Scientist: This site on 2-isopropylmalate synthase is crowded with arginines, with a few hydrophobic side chains among them. How does a helical minibinder of 92 residues complement both?

The target sequence is MKFRSQVEPPEPMRGLEVPPEVVAALGGGARPPVTITVNGHSWKSRVAILRGRHLLGLSIANRRAAGVEIGEEVEVELELDTEPRVVAEPPDFARALDDDPLARAAYDDLTQSRKREHVRAVESAKKPETRRRRIEKVIATLRG

The starting binder is NIEIEIGIKIIKKLKKILRKIMKKSNPEEKKKDKKFLKEFEEIEENLEELEEDSDSDDEEEREEQMENFINIMKFAIKVYEDLIKSVRRRKQ

The predicted pose of the binder on its target:
Amino acid sequence: MKFRSQVEPPEPMRGLEVPPEVVAALGGGARPPVTITVNGHSWKSRVAILRGRHLLGLSIANRRAAGVEIGEEVEVELELDTEPRVVAEPPDFARALDDDPLARAAYDDLTQSRKREHVRAVESAKKPETRRRRIEKVIATLRG
Amino acid sequence: NIEIEIGIKIIKKLKKILRKIMKKSNPEEKKKDKKFLKEFEEIEENLEELEEDSDSDDEEEREEQMENFINIMKFAIKVYEDLIKSVRRRKQ
């Protein structure tokens, strides 16, 4: 997807604004992960939404690499970043999830951050009975 | 990423404080308070999605992610300032 955007001042947010219709057309949700290309330089970021504006971060390093200045209007090429985002499931945790279809569905809907939090809680248990209780607690939490 | 996790906890705490304020708010004040609550929820969602990307091995991606985190938190401070100003006007 191609559009034009003005390189904005850094305060409170450095970046590029994306038209809402472009975000919708990407098909990756409200805050999709993306690959951004300006002047042949590409980098990865994630769309943020602040007071209804869709914004892409533009670090100083990427601004310099793209050869753009604050205030300049630039052509932006935006593509959905489809790189896999997978959190490894410990086998006992995976079996417990698979045995409970409601918990499995709820877990699969979590962000990577939420998934990692649960995996850390399970893996940090030193005793097998503690580990089992934590898995049971996570399952119960997921069911509501 | 511990920094983003801390940021999320801070936003959750600010939402709790706002809900306590809302318990004592009249209907007109609650209308404003609900707008602030929605802004904090939006900020929290931005941070949660940003943390989803936190396991990148690419240093440039980690730097861009941290820049985005800082910008979002600066915006959160601005929203909090606006909330405090709104509350102070009620106490006159």

Colleague: It begins with an acidic face. Its second helix runs past the target's Arg31, Arg46, Arg51 and Arg116, while its third reaches Met13, Trp43 and Leu50. Every structure and binding outcome here comes from computation, not measurement. Each candidate is compared with the reference, the best design so far.

Scientist: What does mutating the binder's asparagine 71 to aspartate do, in the third helix?

Colleague: Computed binding goes up. Asn71 rests against the target's Met13. Aspartate keeps that contact and adds a salt bridge to Arg14 and a hydrogen bond to its backbone. The likely benefit is a complementary charge with almost no change in size. This candidate becomes the reference.

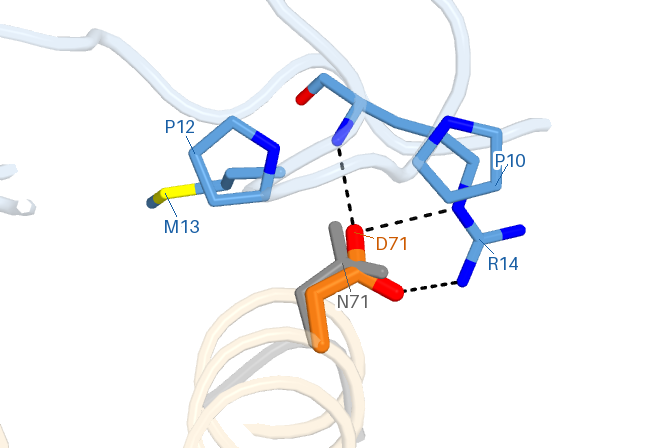
Asparagine 71 to aspartate, with the old side chain gray, the new one orange, and the target's Pro10, Pro12, Met13 and Arg14 blue. Each close-up shows one of several predicted models, with close polar atoms joined by dashes; the discussion ignores those that don't recur across predictions.

Scientist: And glutamate 39 to alanine, in the second helix?

Colleague: That ranks lower. Glu39 lies against the target's Arg51 and forms a salt bridge with it. Alanine is short and uncharged, and keeps no lasting contact with the target.

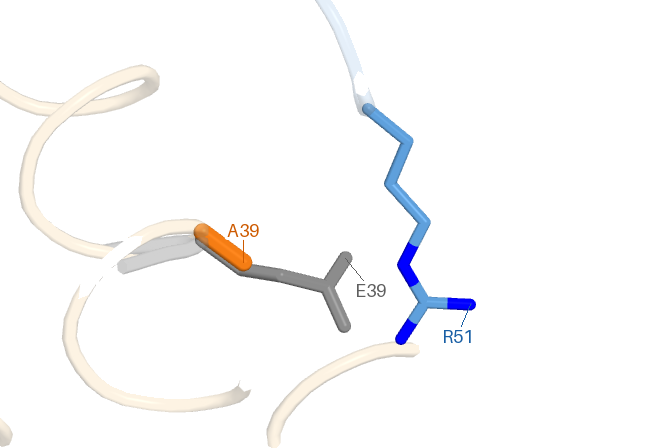
Glutamate 39 to alanine, beside the target's Arg51.

Scientist: What about aspartate 55 to phenylalanine, at the far end of that helix?

Colleague: It is predicted to be neutral. Asp55 leans on the target's Arg116 in the reference, whereas the ring only grazes Arg85, Ser113 and Arg116. Neither seems to contribute much, and the reference stands.

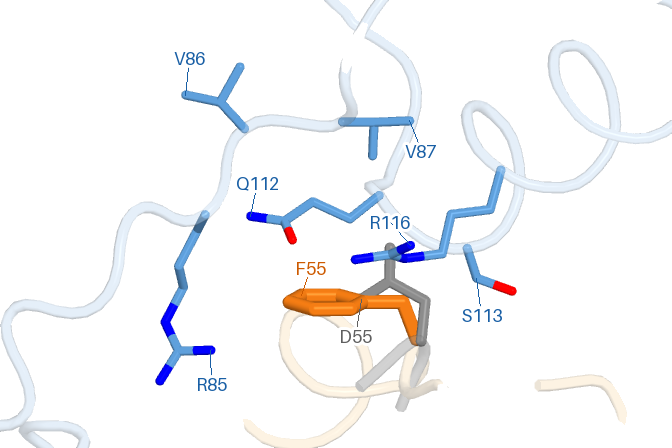
Aspartate 55 to phenylalanine, near the target's Arg85, Ser113 and Arg116.

Scientist: How does glutamate 39 to serine fare?

Colleague: Predicted binding is weaker. Serine is polar, but it holds no steady contact with the target, and the Arg51 salt bridge is gone. A short hydroxyl apparently cannot stand in for a long acid.

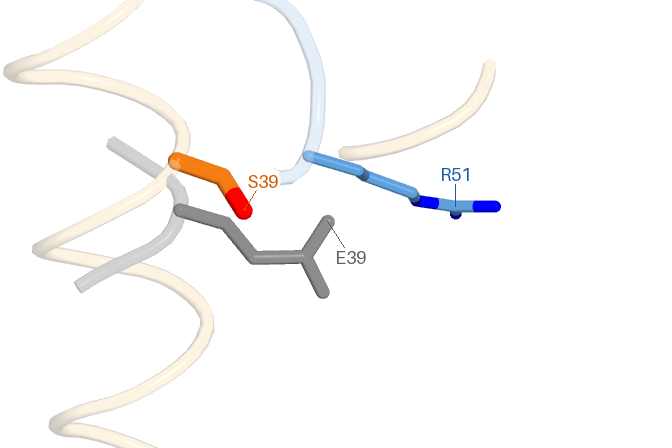
Glutamate 39 to serine, with the target's Arg51.

Scientist: Then glutamate 39 to tyrosine?

Colleague: Computed binding goes down. Tyrosine does lie against the target's Arg51, but it cannot form the salt bridge, and the binder's Asp82 loses its own bridge to that arginine. Together, the replacements at 39 suggest that the charge matters more than mere contact.

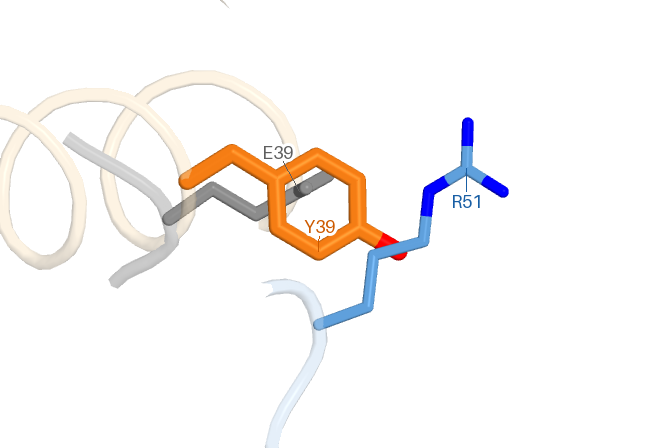
Glutamate 39 to tyrosine, next to the target's Arg51.

Scientist: One turn along, what comes of glutamate 42 to tyrosine?

Colleague: It is predicted to be strongly deleterious. Glu42 nestles against the target's Ile49 and Leu50 and hydrogen-bonds to the backbone of Arg51, while its own backbone bonds to Arg31. With tyrosine, the binder has no reliably predicted placement. The ring may be too bulky, but there are no trustworthy new contacts to confirm that.

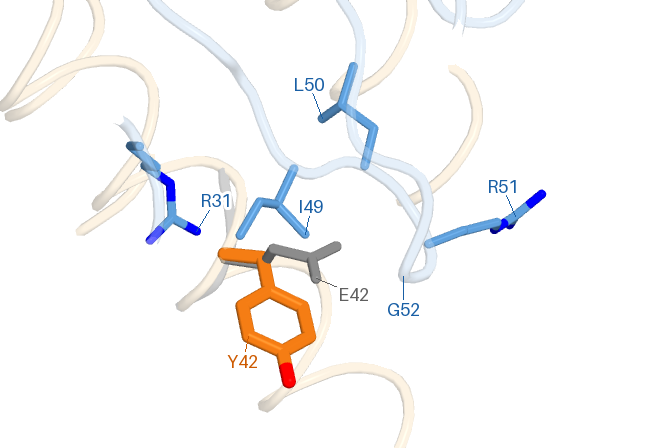
Glutamate 42 to tyrosine, laid onto the reference pose near the target's Arg31, Ile49, Leu50 and Arg51.

Scientist: What happens with asparagine 46 to alanine, in the same helix?

Colleague: The candidate ranks far lower. Asn46 fits against the target's Arg31 and Ala48, hydrogen-bonding to Arg31 and to the backbone of Ile49. Alanine merely brushes Ala48 and Leu50, and the binder's neighboring Glu42 and Glu49 lose contacts too. The amide probably holds this stretch of helix in register with the target's strand.

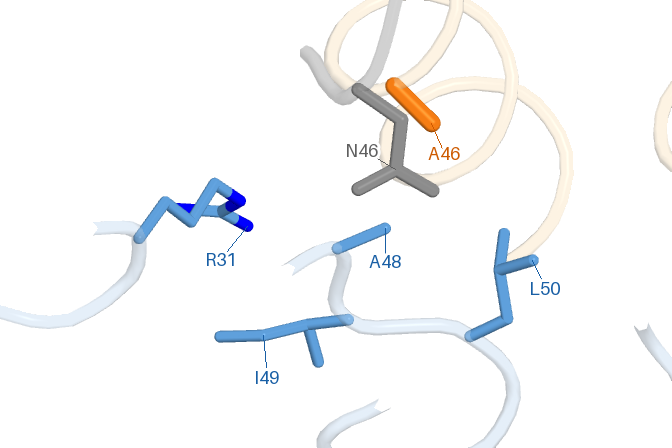
Asparagine 46 to alanine, among the target's Arg31, Ala48, Ile49 and Leu50.

Scientist: And asparagine 68 to serine, in the third helix?

Colleague: Computed binding is essentially unchanged. Asn68 touches the target's Met13 and hydrogen-bonds to Ser45, while serine hardly reaches Met13 and Gly57. The binder's Ile72 now meets Met13, which may compensate. The reference keeps its asparagine.

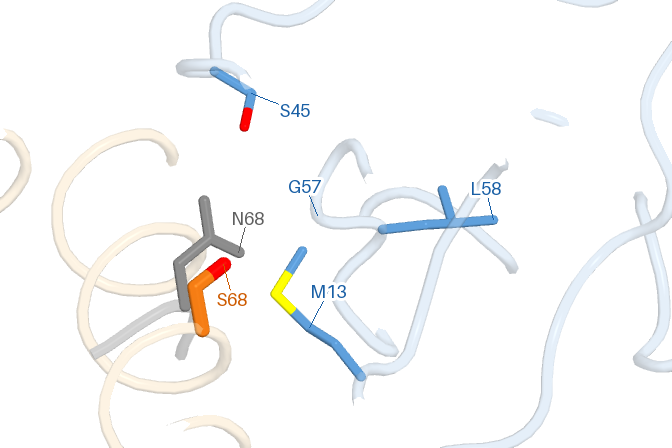
Asparagine 68 to serine, near the target's Met13, Ser45 and Gly57.

Scientist: Where does glutamate 42 to alanine land?

Colleague: It ranks lower than the reference. Alanine only skims the target's Arg31 and Ile49, giving up the close fit and the hydrogen bond to Arg51's backbone. Being small is evidently not enough here.

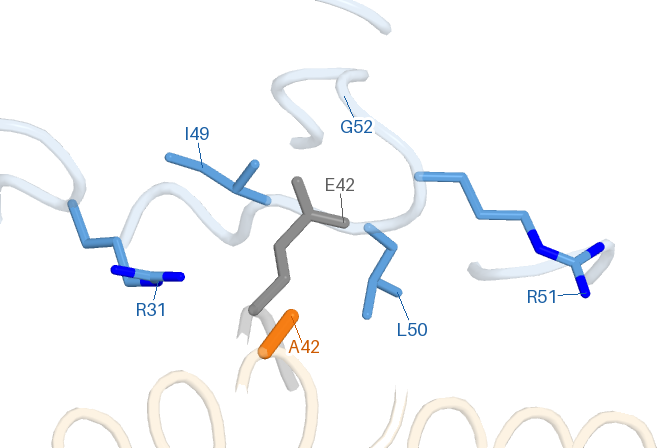
Glutamate 42 to alanine, by the target's Arg31, Ile49, Leu50 and Arg51.

Scientist: How about glutamate 52 to methionine, late in the second helix?

Colleague: The mutation is predicted to be neutral, so it is not kept. Glu52 rests on the target's Thr111, and methionine makes only glancing contact with Thr111 and Gln112. The acid has no salt bridge to lose in this reference, which may explain the tolerance.

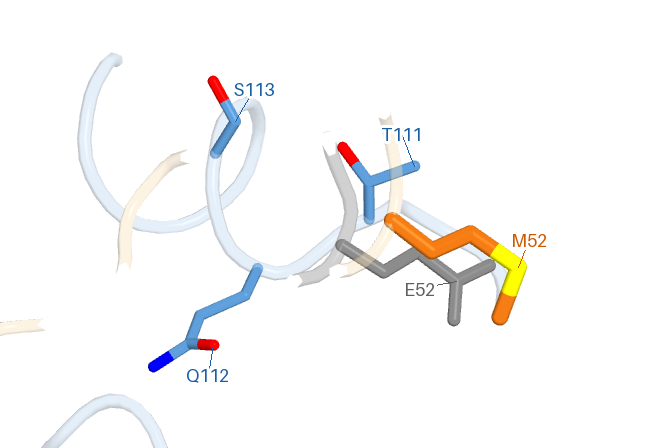
Glutamate 52 to methionine, beside the target's Thr111, Gln112 and Ser113.

Scientist: And glutamate 42 to asparagine?

Colleague: That gives weaker predicted binding. Asparagine hydrogen-bonds to the target's Arg31 and the backbone of Ile49, but loses the snug contact with Ile49 and Leu50 and the bond to Arg51's backbone. Its new bonds seem not to replace glutamate's reach and charge.

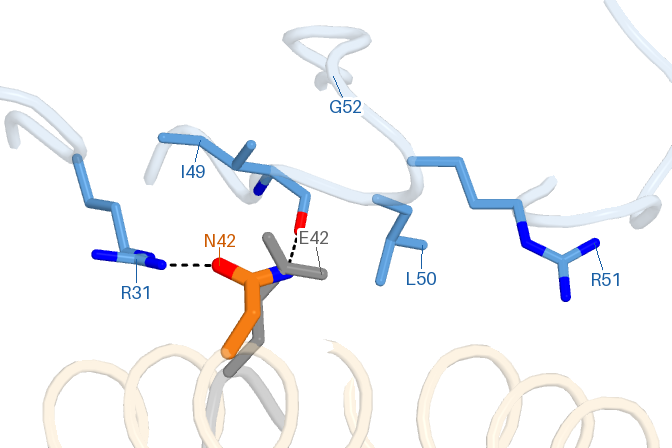
Glutamate 42 to asparagine, with the target's Arg31, Ile49, Leu50 and Arg51.

Scientist: What if the charge is reversed, glutamate 42 to arginine?

Colleague: Computed binding goes down sharply. Glutamate's contacts vanish, and the new positive charge sits close to the target's Arg31, where repulsion is likely. Both large replacements do worse than the small ones, so crowding may contribute as well.

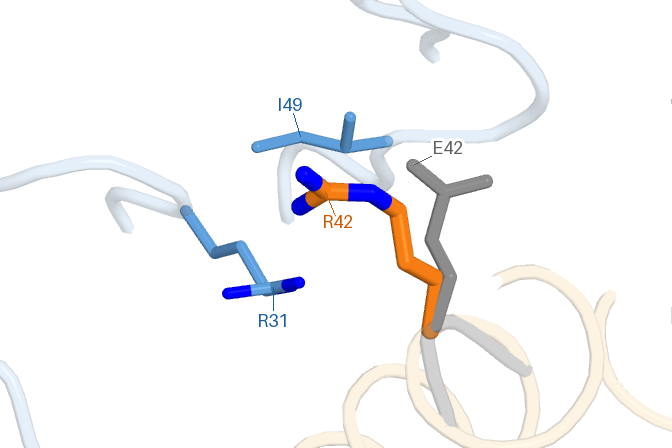
Glutamate 42 to arginine near the target's Arg31 and Ile49, with the old binder laid onto the new pose.

Scientist: In the third helix, what does glutamate 64 to leucine do?

Colleague: It is predicted to be deleterious. Glu64 lies against the target's Trp43 and Ser59, and hydrogen-bonds to Ser59, Asn62 and the backbone of Leu58 and Ser59. Leucine touches Gly57 and Ser59 but cannot make those bonds, and the binder's Glu67 and Asn68 lose hydrogen bonds too. This spot appears to need a polar acceptor.

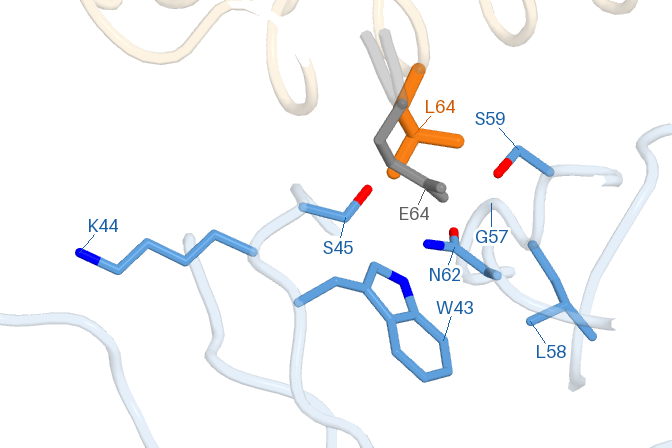
Glutamate 64 to leucine, among the target's Trp43, Gly57, Leu58, Ser59 and Asn62.

Scientist: What of aspartate 55 to tyrosine?

Colleague: It ranks about level with the reference, which stays. The contact with the target's Arg116 goes, and tyrosine settles on no other partner. Like phenylalanine, it seems to find no pocket for a ring.

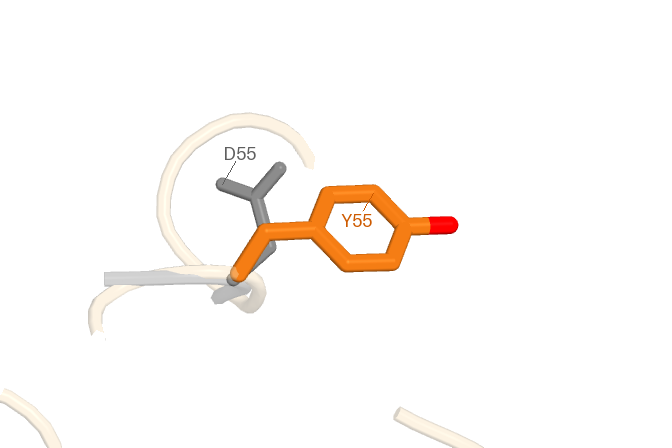
Aspartate 55 to tyrosine, with the old binder laid onto the new pose and no target residue close enough to draw.

Scientist: And phenylalanine 75 to arginine, in the third helix?

Colleague: Predicted binding is much weaker. Phe75 sits against the target's Pro12, Leu50 and Arg51, and with arginine no dependable arrangement of the complex emerges. Presumably a positive charge suits neither the hydrophobic patch nor the arginine beside it.

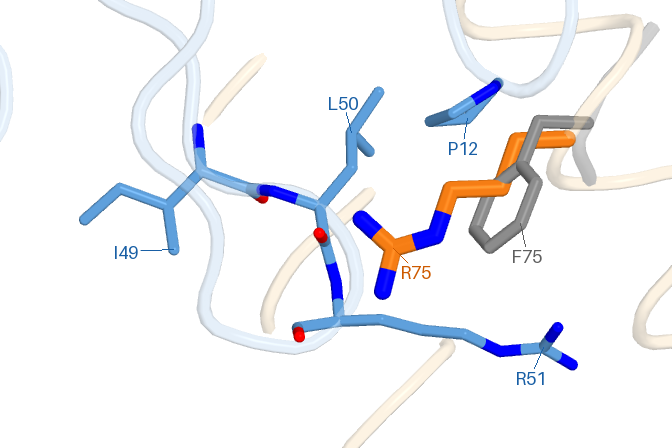
Phenylalanine 75 to arginine, laid onto the reference pose near the target's Pro12, Ile49, Leu50 and Arg51.

Scientist: How does aspartate 55 to lysine compare?

Colleague: Computed binding goes up, and this candidate becomes the reference. Lysine gives up the contact with the target's Arg116 and has no steady partner, so its own contacts do not explain the gain. Elsewhere, the binder's Glu45 gains contact with Thr111 and a salt bridge to Arg114, while Glu49 and Glu52 lose contacts. The helix may settle differently, but simply removing the acid cannot be the reason, since both aromatic replacements are neutral.

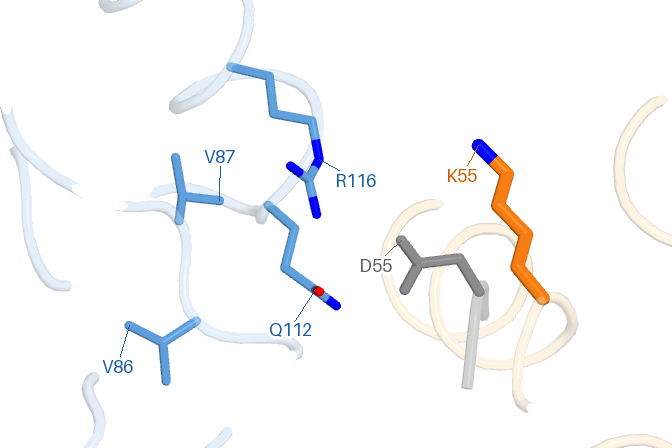
Aspartate 55 to lysine, near the target's Val86, Val87, Gln112 and Arg116.

Scientist: What about glutamate 61 to leucine, early in the third helix?

Colleague: It is predicted to be beneficial. In the reference, Glu61 lies along the target's Lys44 and forms a salt bridge with Arg85. Leucine keeps only the Lys44 contact, perhaps suiting the hydrocarbon part of that side chain. The binder's Glu45 and Glu49 gain contact with Arg31, though some hydrogen bonds disappear and its Lys55 comes close to the like-charged Arg116, so the cause is uncertain. The leucine joins the reference.

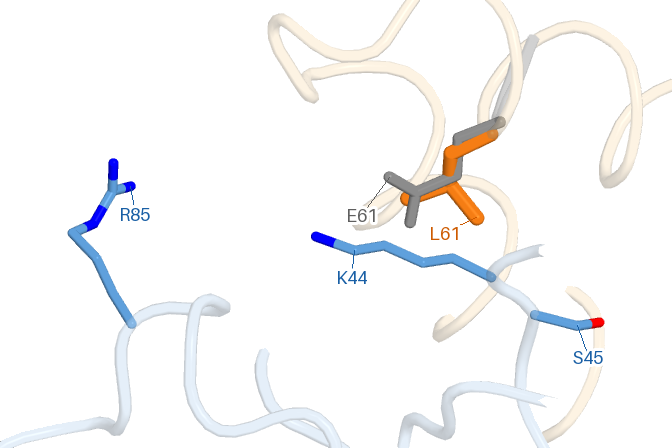
Glutamate 61 to leucine, with the target's Lys44, Ser45 and Arg85.

Scientist: And aspartate 57 to lysine, in the loop between those helices?

Colleague: Computed binding hardly moves. Neither residue stays in touch with the target, which probably explains why reversing the charge matters so little. The aspartate remains.

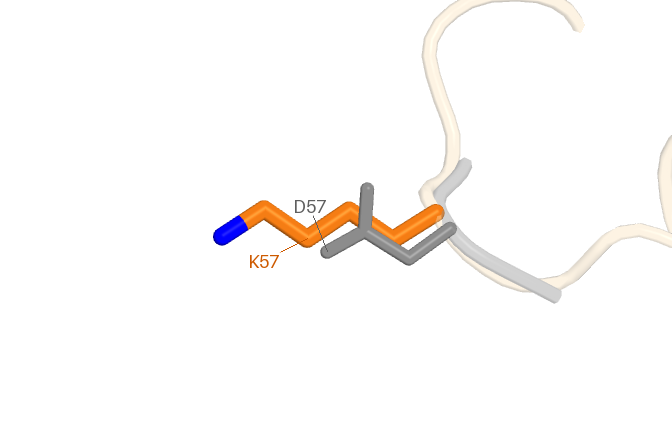
Aspartate 57 to lysine, with no target residue near enough to be drawn.

Scientist: Which design comes out best overall?

Colleague: The one carrying asparagine 71 to aspartate, aspartate 55 to lysine and glutamate 61 to leucine. It ranks far higher than the start, and its interface is predicted with confidence.

Its sequence is NIEIEIGIKIIKKLKKILRKIMKKSNPEEKKKDKKFLKEFEEIEENLEELEEDSKSDDEELREEQMENFIDIMKFAIKVYEDLIKSVRRRKQ

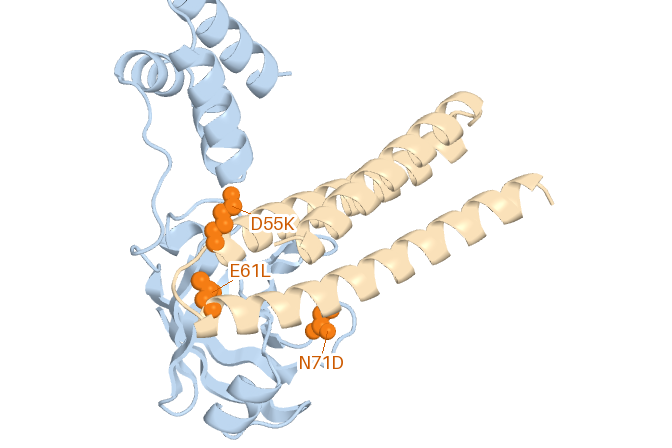
The whole final complex, with the target pale blue, the binder pale orange and the side chains that differ from the start as orange spheres.

Scientist: So what does this target want from a binder?

Colleague: The predictions favor precisely placed polar groups around a hydrophobic contact. On the binder's second helix, that means glutamate at 39 to pair with the target's Arg51, glutamate at 42 to fit against Ile49 and reach Arg51's backbone, and asparagine at 46 to link Arg31 with Ile49's backbone. On the third, they favor glutamate at 64 for Ser59 and Asn62, aspartate at 71 beside Met13 and Arg14, and phenylalanine at 75 against Pro12, Leu50 and Arg51.

Not every position needs an acid. Leucine at 61 and lysine at 55 are favored, for less certain reasons, while 52, 57 and 68 tolerate the mutations tried. The predictions argue against stripping the charge from 39, the amide from 46 or the hydrogen-bond acceptors from 64, against shrinking or enlarging 42, and against putting arginine at 42 or 75, next to the target's own arginines.